# Fitting a helical minibinder to a charged, aromatic surface

A surface that mixes charged side chains with aromatic rings poses a double problem: a binder must cover the rings without stranding the charges away from water or a partner. The target here, a DUF4417 domain-containing protein from Oscillospiraceae, offered such a site to a 65-residue minibinder. All structures were modeled, and every verdict on binding was a prediction drawn from those models, not a measurement.

Target sequence: MTEENYNYRTSQSLLRNQFPGKGKLQIPIIPKFQEKPGDFDDLLLIGFDKTHLEDQNHLDRMVHFFLYDYRFERVWKNPASDIEKLSRYRAVLSPDFSMYLEMAPVMQLYNVFRNRWCGAYWASKGIRVIPTVNWGDESSFDFCFDGIEKGSVVAVSTYMASAHDNRQDQKEWFMAGYNEMLRRIEPEKIICYNMPFPEMQGNIIYVDYERSSWKYMSYERSF

Starting binder: SEEELRSRVSDRYEEVLGSLKNKEERNRFYEVLDEVEENGEKFESMEEFYEEILKAIDEFAEERR

Modelled complex:
Amino acid sequence: MTEENYNYRTSQSLLRNQFPGKGKLQIPIIPKFQEKPGDFDDLLLIGFDKTHLEDQNHLDRMVHFFLYDYRFERVWKNPASDIEKLSRYRAVLSPDFSMYLEMAPVMQLYNVFRNRWCGAYWASKGIRVIPTVNWGDESSFDFCFDGIEKGSVVAVSTYMASAHDNRQDQKEWFMAGYNEMLRRIEPEKIICYNMPFPEMQGNIIYVDYERSSWKYMSYERSF
Amino acid sequence: SEEELRSRVSDRYEEVLGSLKNKEERNRFYEVLDEVEENGEKFESMEEFYEEILKAIDEFAEERR
Repeated sequence: MTEENYNYRTSQSLLRNQFPGKGKLQIPIIPKFQEKPGDFDDLLLIGFDKTHLEDQNHLDRMVHFFLYDYRFERVWKNPASDIEKLSRYRAVLSPDFSMYLEMAPVMQLYNVFRNRWCGAYWASKGIRVIPTVNWGDESSFDFCFDGIEKGSVVAVSTYMASAHDNRQDQKEWFMAGYNEMLRRIEPEKIICYNMPFPEMQGNIIYVDYERSSWKYMSYERSF
Repeated sequence: SEEELRSRVSDRYEEVLGSLKNKEERNRFYEVLDEVEENGEKFESMEEFYEEILKAIDEFAEERR
């Protein structure tokens, strides 16, 4: 076994155990977001895939991961590579690795772990982080809210429930997890990417999907 | 498996994206992928979706050569 192979096997990219965790499963804890004046005034987001080191125009946005996972798997596979870029933005939402209803519970748990680990990692580098909360079915409620302190600012999105409404039950699935999040986390503020449903309670910061979209950003900006 | 396919798609996405020279090429790449994603309801599975994404990435890369 070479020295490089040994160093890989003992590296934090393999072990992922360097941050304080909660409970038996040691899901990493994302430190509570410390709000600054103006953070939520006319808030817009920017997708992680659209961030870049040369960005001069959108640094007051918060970075989101409401994307298909293939566009952001790099933050797990090579977490150090984006630190300089991400540090330039107002804040970064933790990455919402997918939780499909058909997905095995252990894979859902793994994706919650990855979400919280990435958020804790960015926080450890001085990046301001807001946890993104997502869920599968009710069985995921046993773990999908872990790693987030009570009273935190959190982020959710209604986009998938609204945009891909092939079934009437997608709203019911969203609301079940959302209401459980309110009970478990008691969030101070909730960033909602896309239009909130009328039934959503809480202190909601609405973020317009169209104004945060890449098409709008490209149209609005001068070169 | 779906997990293996997603990993391959992610790797290929990053490889092609990193090879693009300017903002115009990146915008065209995003536009191609956004279109497949917008039609995602037509796919029976996430595996089928990822296969179509991978196909679109590879076709984009080949057309640039």

Each step introduced substitutions into the baseline, the best binder up to that point, and was compared with it.

## Step 1. K23G, N27D and Y30N

In helix 2, binder K23 grazed target R221, N27 hydrogen-bonded to target W214, and Y30 bonded to the target's D49 backbone while lying against K50 and W214. The variant ranked better and became the baseline. G23 made no lasting contact and D27 stayed against W214. N30 kept the D49 bond and added one from its backbone to target R71, while binder E31 bonded to W214. A small polar residue may have suited this charged spot better than a ring.

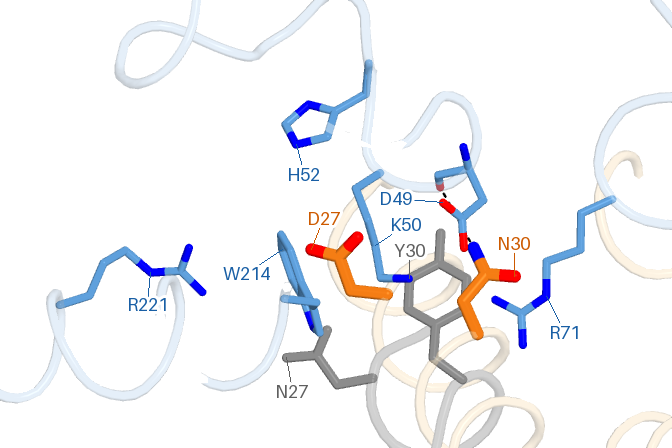
Y30N and N27D near target D49, K50, R71 and W214, with old side chains gray, new ones orange and target residues blue. In every panel, a dashed line is a polar contact in that particular model; the description keeps to bonds found in a majority of the models.

## Step 2. V9R, L33M and D34T

Binder V9 and L33 rested on target Y70, and D34 formed salt bridges with target K50 and R71. These substitutions were predicted to impair binding severely. R9 and M33 still reached Y70, but T34 offered only a hydrogen bond to R71. Losing a carboxylate between two positive charges was a plausible cause.

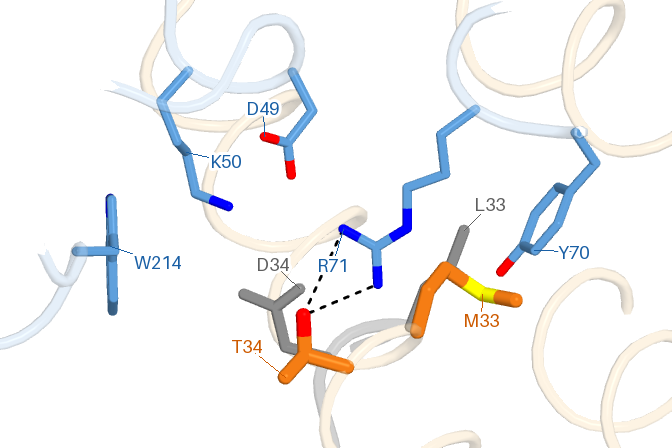
D34T and L33M near target K50, Y70 and R71.

## Step 3. V9Q, R26L and D27Q

Binder V9 touched target Y70, R26 paired with target E54, and D27 lay against target W214. The variant ranked worse. Both glutamines kept their predecessors' partners and L26 settled on target K50 and H52, but the binder shifted. The accompanying loss of hydrogen bonds from binder N30 and E31 may have mattered.

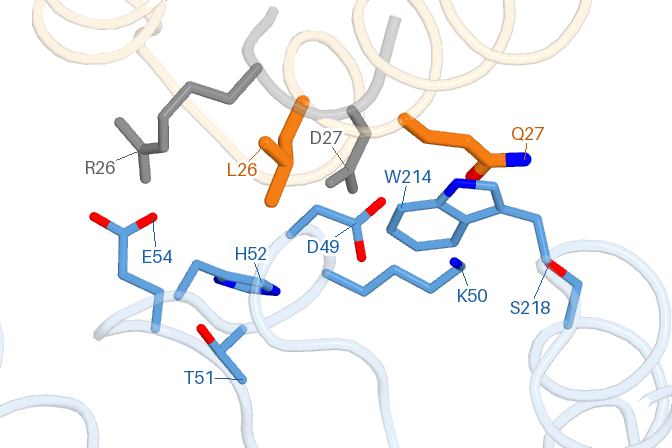
R26L and D27Q near target K50, H52, E54 and W214.

## Step 4. Y13W, D27L and D34Q

In helix 1, binder Y13 covered target Y70 and R71; in helix 2, D27 met target W214 and D34 bridged target K50 and R71. This combination was predicted to be very harmful. W13 extended to target D49 and L27 retained W214, but Q34 scarcely reached R71. Binder N30 also lost its hydrogen bonds, suggesting a disrupted polar network.

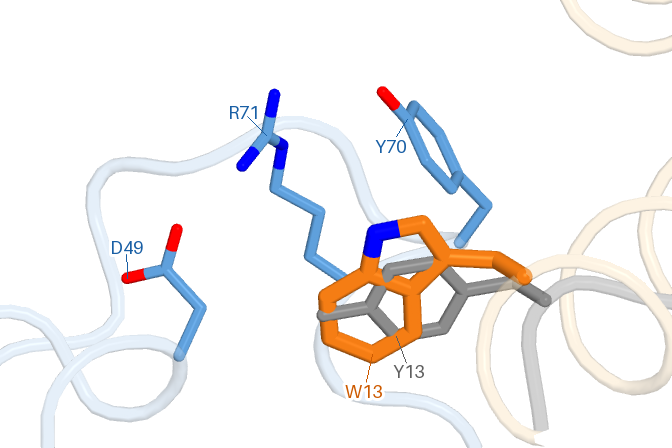
Y13W beside target D49, Y70 and R71.

## Step 5. G18E and R26Q

Binder G18 had no stable partner, whereas R26 formed a salt bridge with target E54. The pair was predicted to improve binding and was carried forward. E18 remained unengaged, Q26 hydrogen-bonded to target H52, and binder D27 came to rest on that same histidine. Engaging H52 may have helped, as may replacing a flexible glycine within helix 1.

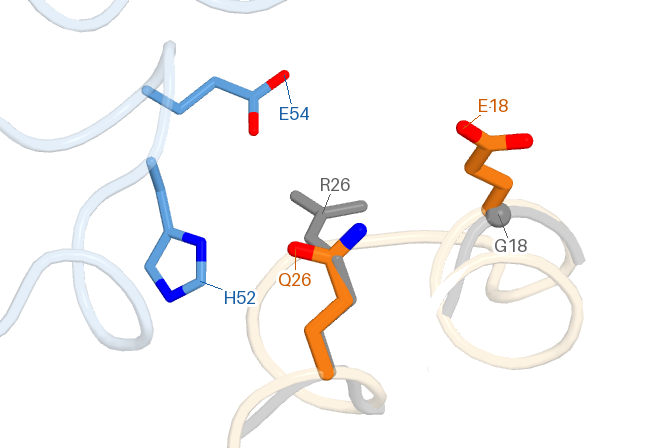
R26Q and G18E, shown with target H52 and E54.

## Step 6. D11V and E37D

Binder D11 paired with target K77. E37 lay against target Y68 and Y70, hydrogen-bonding to the latter and forming a salt bridge with R71. The design ranked worse. D37 preserved those interactions, whereas V11 lost the target, so the missing K77 salt bridge was the more visible explanation.

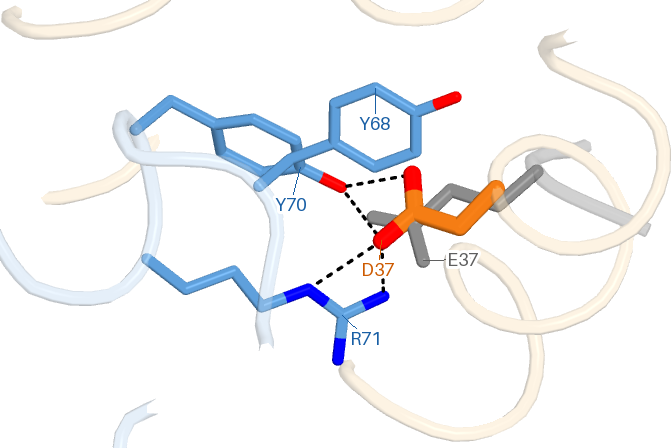
E37D beside target Y68, Y70 and R71.

## Step 7. S1G and E38D

The binder's terminal S1 had no regular contact, and E38 paired with target K215. The substitutions were predicted to be harmless but brought no gain, so the baseline stood. Neither new residue held the target, implying that this peripheral salt bridge contributed little.

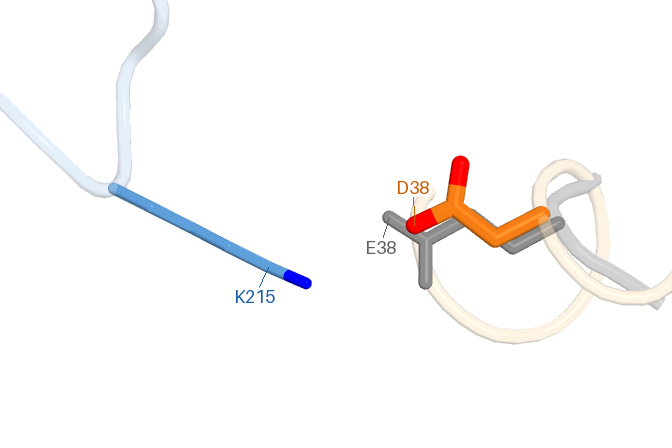
E38D near target K215.

## Step 8. E14N and N30A

Binder E14 contacted target R74 and paired with K77, while N30 bonded to target D49 and R71. This variant was predicted to impair binding. The binder shifted, N14 kept only R74, and A30 merely leaned on target K50. Alanine lacks the amide that had probably helped to position helix 2.

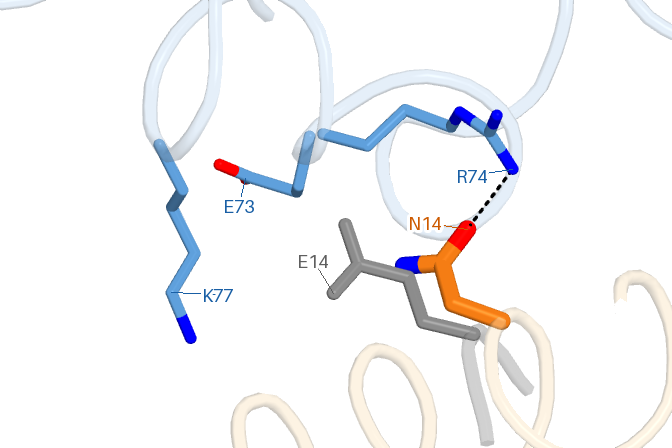
E14N near target E73, R74 and K77.

## Step 9. Y13V and D34Y

Binder Y13 spanned target Y70 and R71, and D34 paired with target K50 and R71. The result ranked far worse. V13 reached only Y70, while Y34 bonded to target D49 and lay against W214. Those new contacts apparently could not replace the salt bridges and the ring's coverage of R71.

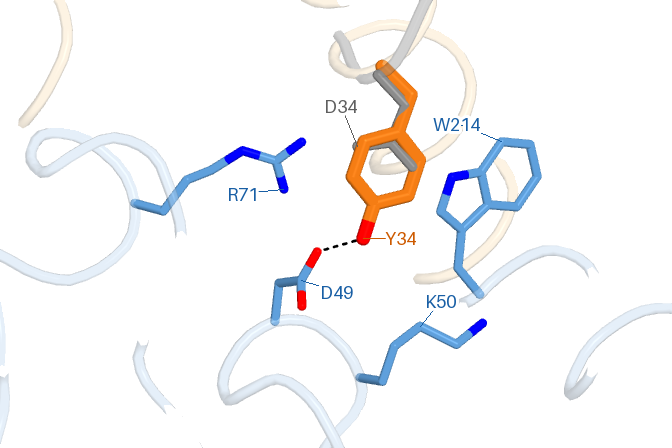
D34Y among target D49, K50, R71 and W214.

## Step 10. E31K and F49Y

Binder E31 hydrogen-bonded to target W214, and F49, in helix 3, rested on target Y68. The pair was predicted to be harmful. Both new residues still touched their partners, but lysine could not accept the tryptophan's hydrogen bond. Binder D34 bonded to W214 instead and lost its salt bridge to target K50, perhaps a poor exchange.

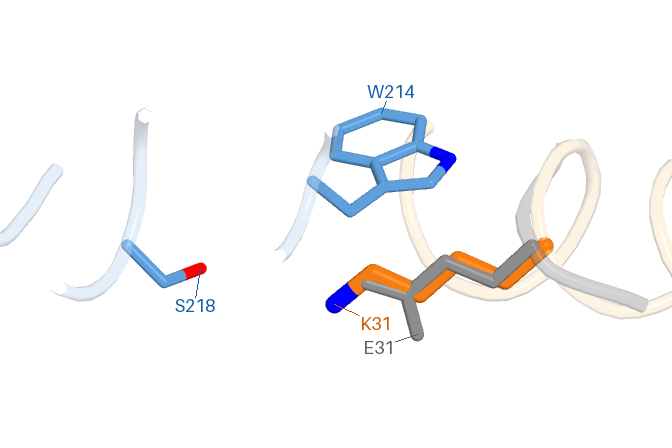
E31K near target W214 and S218.

## Step 11. Y13H and F49Y

Binder Y13 lay across target Y70 and R71, with F49 on target Y68. The variant ranked far below the baseline. Both replacements retained these partners, although binder Q26 and D27 released target H52. The contacts did not readily explain so large a drop; histidine may simply have covered the patch less well.

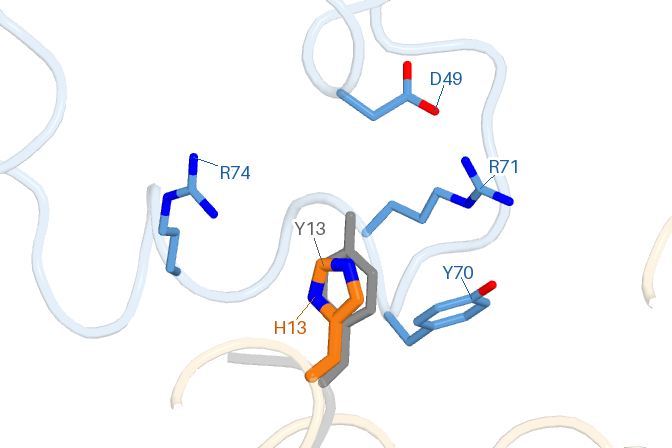
Y13H beside target Y70 and R71.

## Step 12. R6F, E14T and E18D

In helix 1, binder R6 and E18 lacked steady partners, while E14 engaged target R74 and K77. The set was predicted to be helpful and became the baseline. F6 lay against target D69, Y70 and E73, T14 stayed on R74, and D18 formed a salt bridge with R74. Added aromatic packing and the new ion pair plausibly outweighed the lost bridge to K77, though no substitution was tested alone.

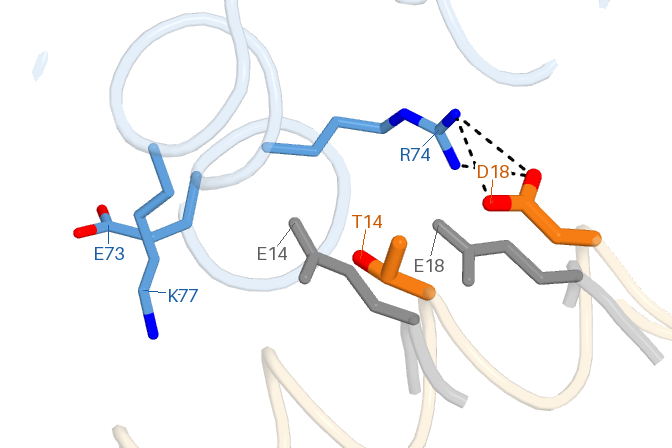
E14T and E18D near target E73, R74 and K77.

## Step 13. G23V, E37K and I53M

The backbone of binder G23 bonded to target E54, E37 engaged target Y68, Y70 and R71, and I53 touched Y70. Predicted binding was greatly impaired. V23 met target H52 instead of E54, M53 kept Y70, and K37 retained only Y68. Reversing the charge beside R71 was the likeliest cause.

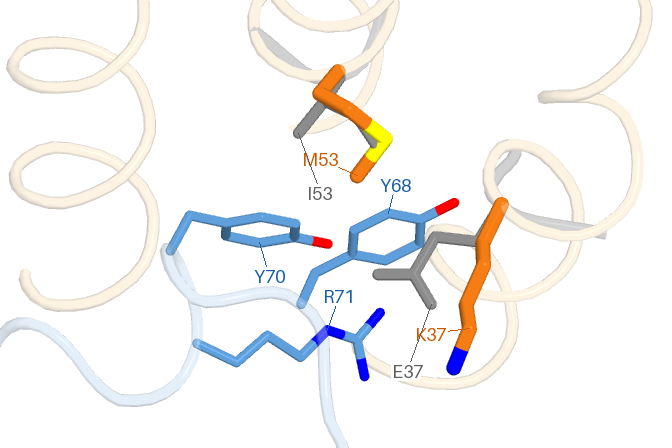
E37K and I53M near target Y68, Y70 and R71.

## Step 14. S10G and L17F

Binder S10 fitted against target Y70 and E73, while L17 only brushed target R74. The design ranked worse. G10 hardly reached Y70, and F17 just skimmed target D49 and R74. Glycine probably sacrificed both packing and helix stability, with little return from the added ring.

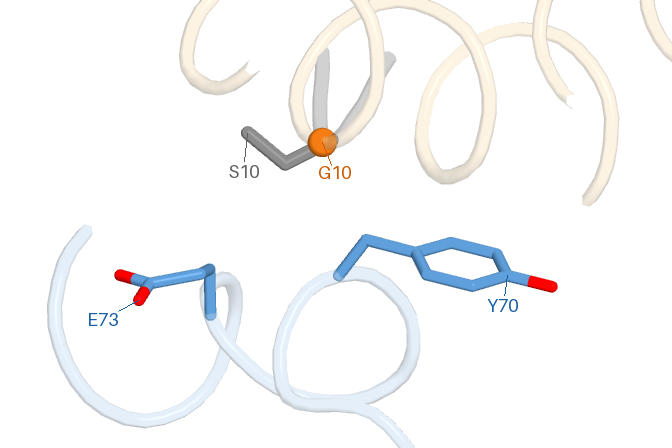
S10G beside target Y70 and E73.

## Step 15. Y13R, D27S and E37Q

Binder Y13 covered target Y70 and R71, D27 engaged target H52 and R221, and E37 bonded to Y70 and R71. This variant ranked far worse. It could not be placed reliably on the target, so its contacts were unknown. Removing two acids and adding an arginine may have made it incompatible with this largely basic site.

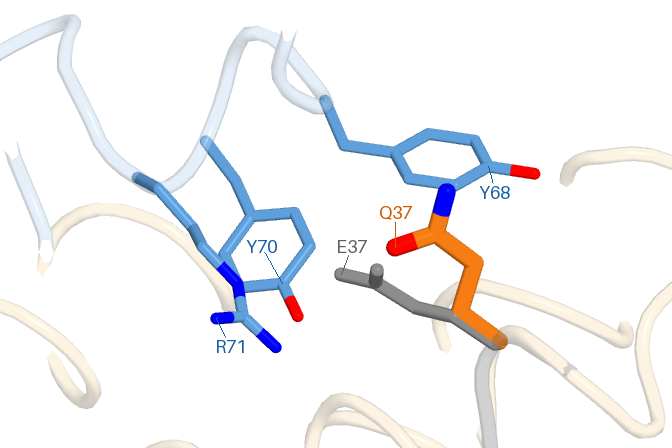
E37Q near target Y68, Y70 and R71, with the variant superimposed on the baseline's pose.

## What the predictions favored

The best design came from step 12 and combined R6F, E14T, G18D, K23G, R26Q, N27D and Y30N. It ranked far better than the start, with a confidently modeled interface.

Final binder: SEEELFSRVSDRYTEVLDSLKNGEEQDRFNEVLDEVEENGEKFESMEEFYEEILKAIDEFAEERR

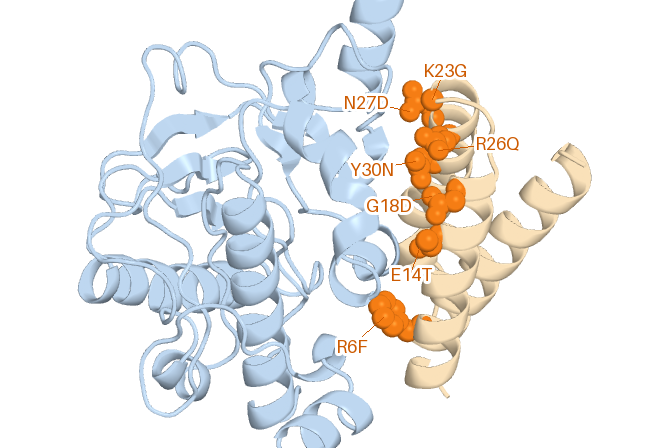
The final complex, with the target pale blue, the binder pale orange and side chains differing from the start as orange spheres.

Because substitutions were always grouped, preferences at single positions remained inferences. The predictions favored surrounding target Y70 with binder F6, V9, Y13 and I53, alongside a small serine at 10, with F49 on target Y68. Around target K50 and R71, they favored carboxylates at binder positions 34 and 37 and a small amide at 30, which also bonded to the target's D49 backbone. At the edges, binder D11 and D18 paired with target K77 and R74, Q26 and D27 held target H52, and E31 met target W214.

Every variant that replaced Y13, or removed the negative charge at 34 or 37, ranked far worse. The predictions therefore argued most strongly against those changes, and more moderately against variants carrying glycine at 10, valine at 11, alanine at 30 or lysine at 31.